Nanobody design against archaeal elongation factor 1-beta

Target, elongation factor 1-beta: MARVIVTLKVMPSDPSVDLDKISKEAEKIISDFEGTIMENTKQPIGFGLVALHIKFNMDENKGSTDPIEDLIKQAEGVESVEVIAISRAFG

Starting nanobody: EVQLLESGGGLVQAGDSLRLSCAASGRIDSDYITGWFRQAPGKEREFVAAIMKKTGYIYYADSVKGRFTISRDNAKNTVYLQMNSLKPEDTAIYYCAALALSRSPNGHPAYQTIYWGQGTQVTVSS

Predicted complex (target, then binder):
């Protein structure tokens, strides 16, 4: 059963956002769509900002990641969500 | 690919004002944030001010809050830094910078690149 591996970059709206809160909300959203978190890291992006890189896998038959992206984008303190990597898992 | 060109630097007296301009040219397909950094002699480059392209959200380094104002003219693809009440410690080379996202030729993955201008000298004498 094939899984897709997705890495999201979650860009903050300003340097004062609570990244830990955003991280927890994003992980909950991903888990609600039956995704499994693989990595969740903070990445300095310059300009005094820190982004989240969240790597997860999910069943490729569960459809698009668009609903996950849309919900995370609606969270407080999130400016944007981008898919920066997508691949298939190897067994 | 983005090219940034700064202008407006010069020699001024303490208390004076200057306005720096940063004109962007080239392919700008996913500009996220544009801003200003500065580097004083013998010091590391430091953040000054930034403006988010999509929302227009603006923020500043503590050392310049209340004196500097960043703004953007989307029609001219130009970002400005209005520097009021200048102090000798504001003396530095000021760099425009932009964080842009580009997709690879195959559409994934997205990546980010910081583009830098060549810098413009601001010197504030007492």
């Amino acid at each position: 059963m094939a899984r897709v591996i997705v890495t999201l970059k979650v860009m903050p709206s300003d340097p004062s956002v609570d990244l830990d809160k955003i991280s927890k909300e994003a992980e909950k959203i991903i888990s609600d769509f039956e995704g499994t978190i693989m990595e969740n890291t903070k990445q300095p992006i310059g300009f005094g900002l820190v982004a989240l890189h969240i790597k997860f896998n999910m069943d490729e038959n569960k459809g698009s990641t668009d609903p996950i992206e849309d919900l995370i984008k609606q969270a407080e303190g999130v400016e944007s969500v981008e898919v920066i990597a997508i691949s298939r898992a190897f067994g | 690919e983005v090219q940034l060109l700064e202008s407006g630097g010069g020699l001024v007296q303490a208390g004076d004002s200057l306005r720096l301009s940063c004109a962007a040219s080239g392919r700008i397909d996913s500009d996220y944030i544009t801003g200003w950094f500065r580097q004083a002699p013998g010091k590391e480059r430091e953040f000054v001010a930034a403006i988010m392209k999509k929302t227009g959200y603006i923020y500043y380094a503590d050392s310049v809050k209340g004196r500097f104002t960043i703004s953007r003219d989307n029609a001219k693809n130009t970002v400005y830094l209005q520097m009021n009440s200048l102090k000798p410690e504001d003396t530095a080379i000021y760099y425009c910078a932009a964080l842009a996202l580009s997709r690879s030729p195959n559409g994934h993955p997205a990546y980010q690149t910081i583009y830098w201008g060549q810098g413009t000298q601001v010197t504030v004498s007492s």

The site centres on target loop residue F47, which is surrounded by binder I33, F37, F47, Y59, A97 and L99. Nearby, binder Y32 hydrogen-bonds to the backbone of target P12, and CDR2 covers target S13 to P15. Numbering is sequential along each chain, not by an antibody scheme, and residues belong to the binder unless marked as the target's. None of these nanobodies has been made or assayed; all structures and outcomes are computed.

1. Y57D and Q112E replace a CDR2 tyrosine lying against target D14 and a CDR3 glutamine that hydrogen-bonds to target K9 and touches target I45. The model estimates that the pair diminishes binding. No reliable pose emerges. Repulsion between D57 and target D14 may outweigh any attraction between E112 and the lysine.

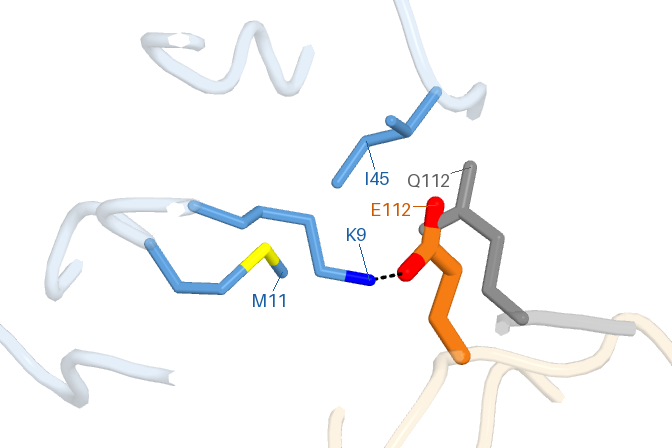
Q112E beside target K9, M11 and I45, with the old side chain gray, the new one orange and target residues blue. Only one of the repeated predictions is pictured each time, with dashes for its possible hydrogen bonds; the description keeps to bonds found in a majority of the models.

2. H108R and Y111G change two CDR3 residues: the histidine grazes target V83, and the tyrosine has no lasting contact. Predicted binding is greatly enhanced, and both swaps carry forward. R108 forms salt bridges with target D66, E69 and D70, while the G111 backbone hydrogen-bonds to target E82. A long, positive side chain suits this acidic helix, and glycine may help the loop settle, though their shares cannot be separated.

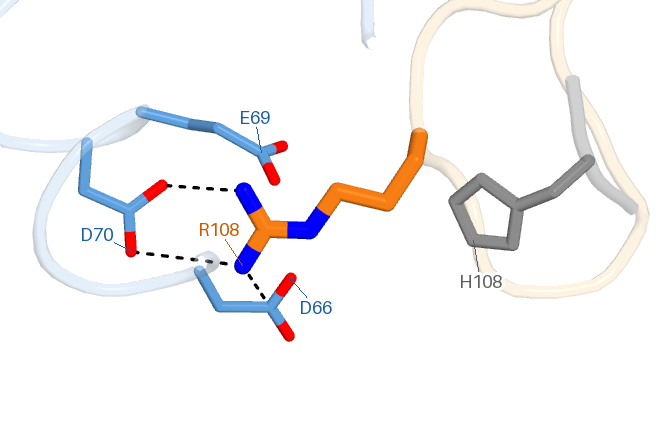
H108R with target D66, E69 and D70, the old binder laid onto the new pose.

3. M52S, R103T and R108Y replace a methionine touching target L49, an arginine without a steady partner, and the arginine at the acidic helix. Predicted affinity falls far below the best design so far. The mutant cannot be placed with confidence. Losing the salt bridges is a likely cause, perhaps compounded by the smaller side chain at 52.

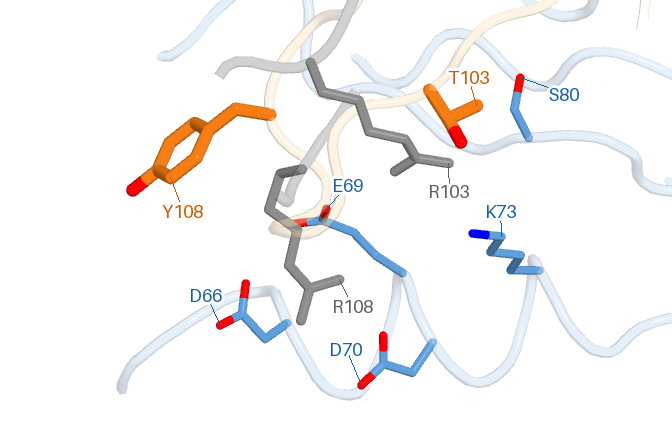
R108Y and R103T with target D66, E69, D70, K73 and S80.

4. I33L alters a CDR1 contact with target F47, and L101D replaces a CDR3 leucine skimming target M11 and S80. The model estimates a large loss of binding and finds no dependable pose. Leucine's different branching may fit the ring poorly, or aspartate may be costly beside a largely acidic surface.

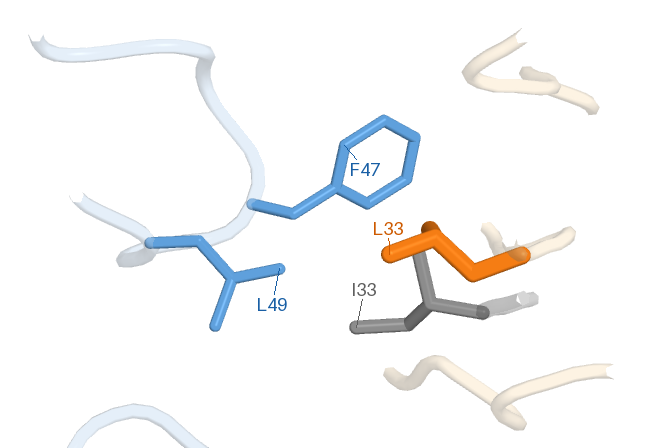
I33L with target F47 and L49.

5. I33F, L101S and Q112R change the same two residues plus the glutamine bonded to target K9. Predicted binding is diminished. The nanobody docks differently: F33 meets target P67, S101 has no stable partner, and R112 pairs with target D66, E69 and D70. The acidic helix may draw in the new arginine at the expense of the earlier fit.

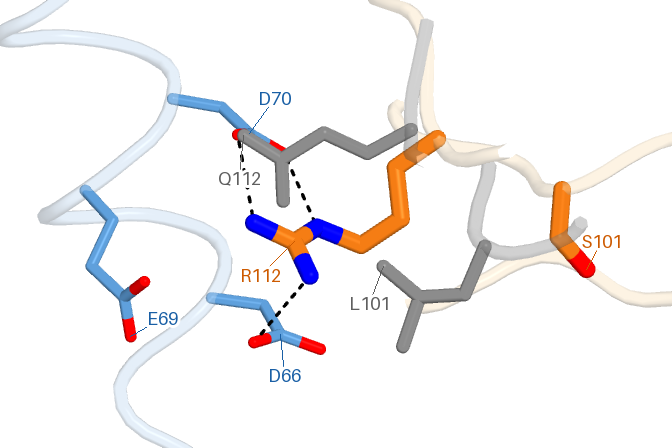
Q112R and L101S with target D66, E69 and D70, the old binder laid onto the new pose.

6. A97M, G111N and Q112V alter CDR3 residues that contact target F47, E82 and K9, respectively. Computed affinity declines steeply from the best design so far, with no convincing pose. Methionine may crowd the ring, asparagine may restrict the backbone, and valine's side chain cannot hydrogen-bond.

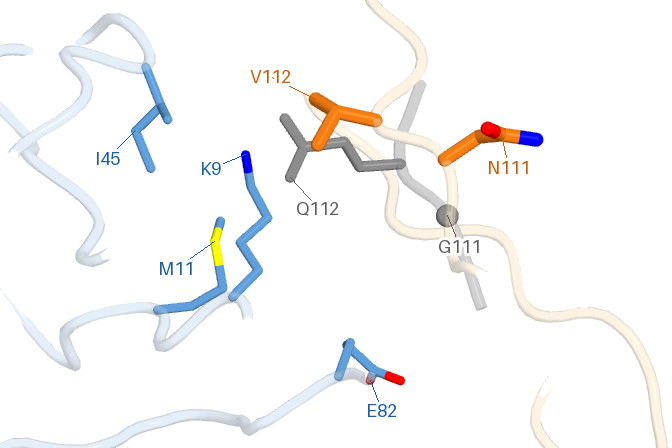
Q112V and G111N with target K9, M11, I45 and E82.

7. I33T, G35N and I114V all lie around target F47, which I33 presses against and the other two only brush. The model estimates much weaker binding, and the pose is uncertain. Adding polar groups and trimming hydrophobic ones probably makes a poorer pocket for the ring.

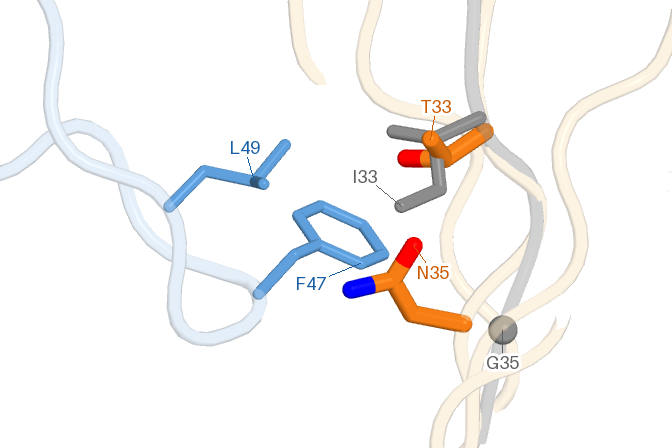
I33T and G35N with target F47 and L49, the mutant laid onto the earlier design's pose.

8. I58P changes a CDR2 residue with no steady contact, and A110S a CDR3 residue grazing target E82. Predicted binding is enhanced, and both swaps are kept. Neither residue gains a contact, but I33 now meets target L49, Y59 target G48, and I114 target F47. The effect seems indirect, perhaps through proline stiffening the backbone beside Y59.

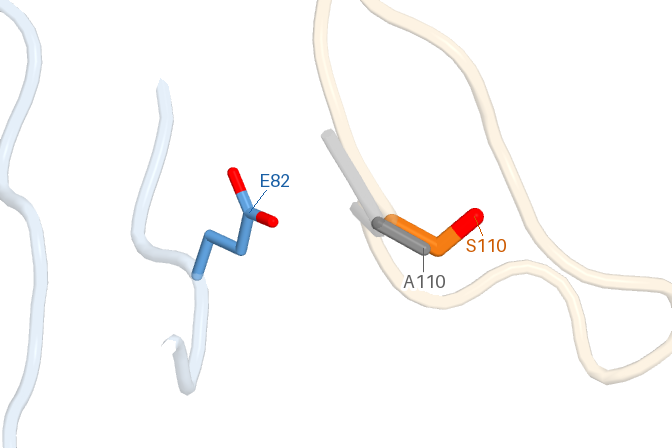
A110S with target E82.

9. M52F replaces the methionine against target D14 and L49, and I114D the isoleucine against target F47. Predicted affinity drops far below the best design so far. F52 covers target S13, D14, P15 and L49, but D114 leaves the ring. Y32 and I33 also lose target L49, and Y59 loses target G48. A charge at the hydrophobic pocket's rim plausibly outweighs the added packing.

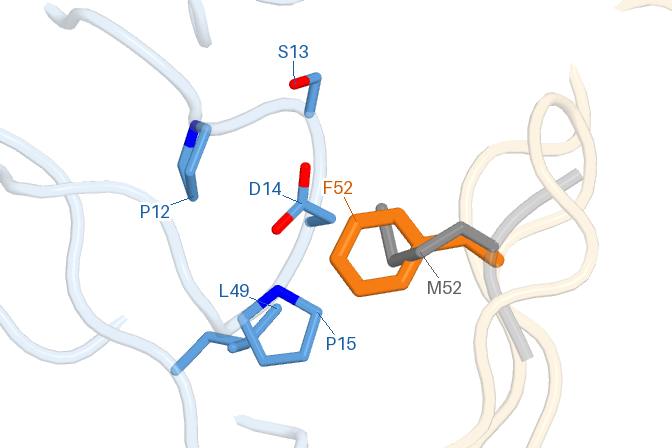
M52F with target P12, S13, D14, P15 and L49.

10. Y32W and I33F enlarge two CDR1 residues. Y32 touches target M11, L49 and E79 and bonds to target P12, while I33 touches target F47 and L49. The model estimates sharply diminished binding and gives no trustworthy pose. The larger rings may not fit, and tryptophan lacks tyrosine's hydroxyl.

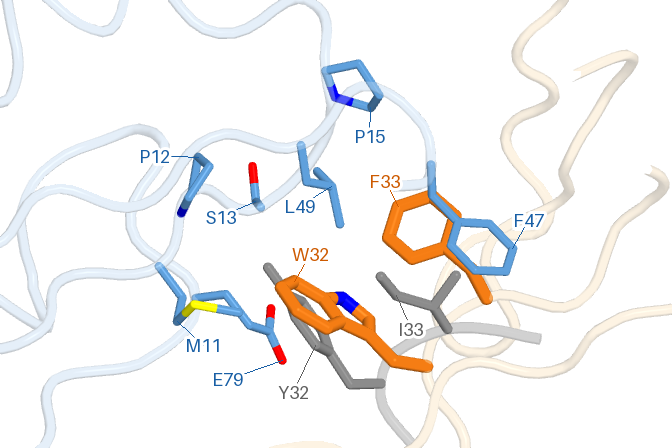
Y32W and I33F with target M11, P12, S13, P15, F47, L49 and E79.

11. P109F replaces a proline resting on target V81 and E82, and I114M the isoleucine on target F47. Predicted binding is greatly diminished. M114 keeps its contact, but F109 only grazes target V83, and R108 loses its packing against target D66 and its salt bridge to target D70. The proline probably helps position R108.

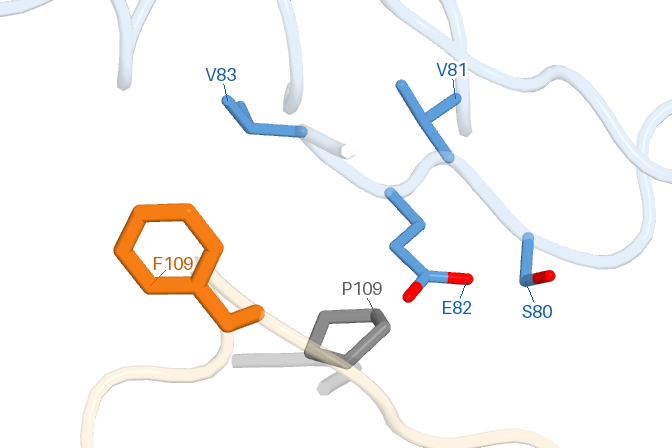
P109F with target S80, V81, E82 and V83.

12. P109G and Q112R replace that same proline and the glutamine bonded to target K9. Computed affinity shows a large decline from the best design so far. G109 skims target E82 and I84, R112 bonds to the backbone of target I45, and R108 loses its bridges to target D66 and D70. This again suggests that proline supports R108, though losing the lysine bond may also matter.

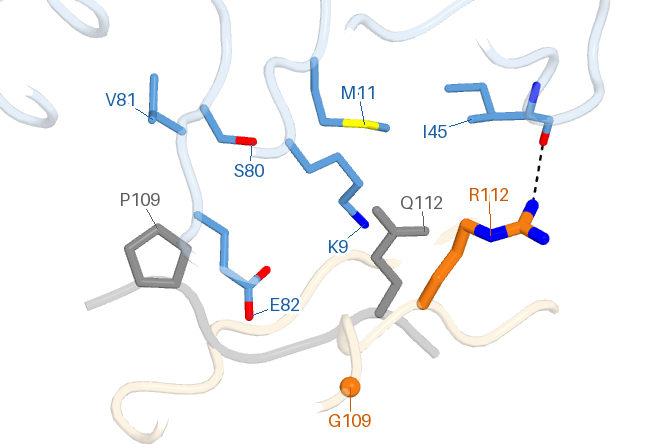
Q112R and P109G with target K9, M11, I45, S80, V81 and E82.

13. A98S changes a CDR3 alanine brushing target F47, and R108H returns the salt-bridging arginine to histidine. The model estimates much weaker binding. S98 still only brushes the ring, whereas H108 has no steady contact and G111 loses its bond to target E82. Histidine, shorter and mostly neutral, probably cannot hold the acidic helix.

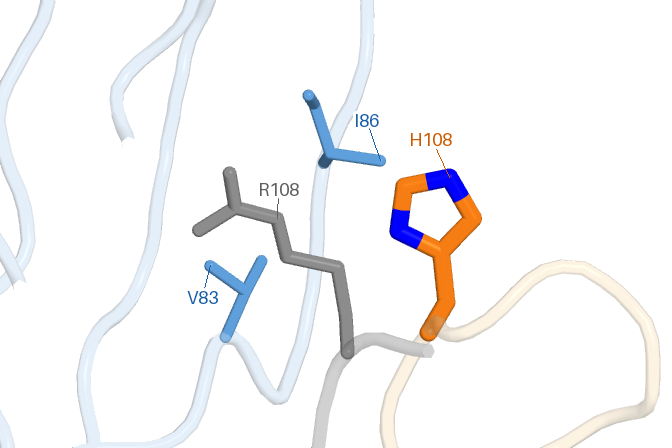
R108H with target V83 and I86, the old binder laid onto the new pose.

14. M52F, T55S and Y57L alter CDR2, where M52 touches target D14 and L49, T55 has no regular partner, and Y57 lies along target D14 to S16. Predicted binding is enhanced, and all three swaps carry forward. F52 spans target S13, D14, P15 and L49, S55 grazes target S13, and L57 retains target D14 and P15. The phenyl ring may fill this surface better. That would implicate I114D in mutant 9, although M52F is never tried alone.

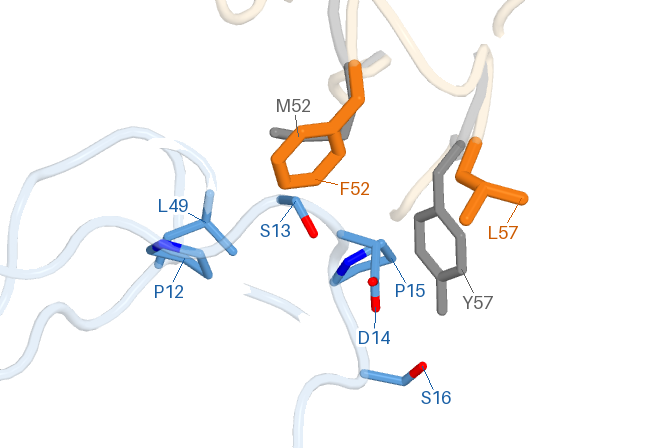
M52F and Y57L with target P12, S13, D14, P15, S16 and L49.

15. G35A and I114D replace a glycine just reaching target F47 and the isoleucine packed against it. Predicted affinity declines from the best design so far. Both new residues contact the ring, but I33 and Y59 no longer pack against it. The added methyl may displace the ring, and aspartate is probably a poor neighbour for it.

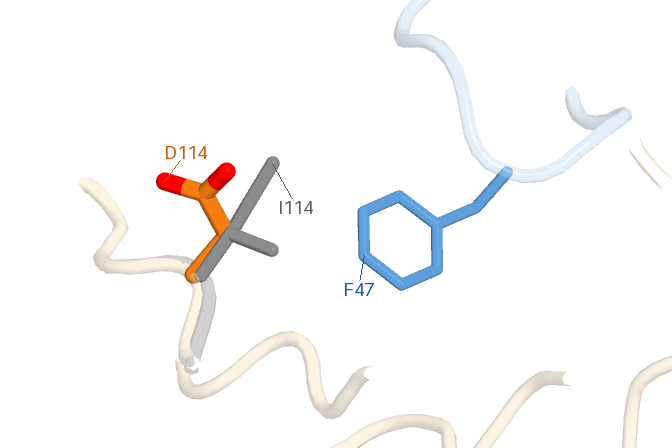
I114D with target F47.

16. L101F and S110K replace a leucine lightly touching target M11, E79 and S80 and a serine grazing target E82. The model estimates diminished binding. F101 now packs against all three neighbours, while K110 forms no salt bridge. K54 comes close to target K73, which may add repulsion, but the contacts do not clearly explain the loss.

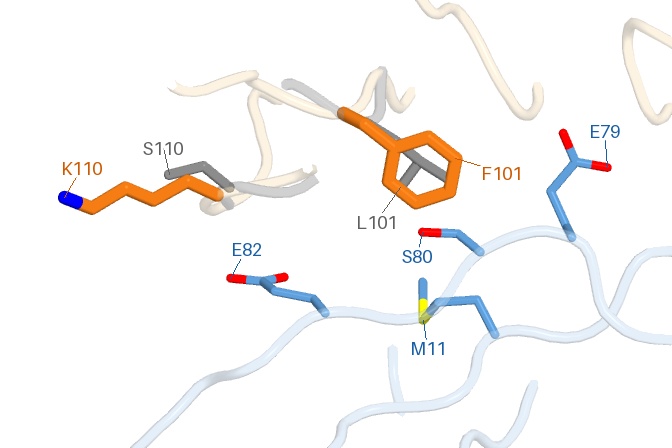
L101F and S110K with target M11, E79, S80 and E82.

The best design overall is mutant 14, which is predicted to bind far better than the start and has a confidently modelled interface. It carries M52F, T55S, Y57L, I58P, H108R, A110S and Y111G.

Final nanobody: EVQLLESGGGLVQAGDSLRLSCAASGRIDSDYITGWFRQAPGKEREFVAAIFKKSGLPYYADSVKGRFTISRDNAKNTVYLQMNSLKPEDTAIYYCAALALSRSPNGRPSGQTIYWGQGTQVTVSS

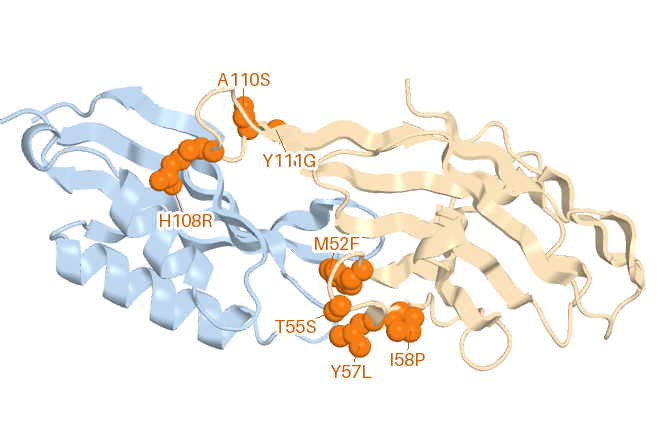
The final complex, with the target pale blue, the binder pale orange and side chains that differ from the start as orange spheres.

The predictions favor a snug, uncharged pocket around target F47, built from binder I33, F37, F47, Y59, A97, L99 and I114. They also favor arginine at 108 facing target D66, E69 and D70, with proline at 109 and a glycine at 111 whose backbone bonds to target E82. Hydrophobic F52 and L57 cover the target's S13 to P15 loop, while Y32, K54 and Q112 make polar contacts with target P12, E79 and K9, respectively.

They disfavor mutants that add bulk or polarity to the pocket, put aspartate at 114 or beside target D14, or replace I33, R108, P109 or Q112. Every mutant combines swaps, so these preferences for single positions remain inferences.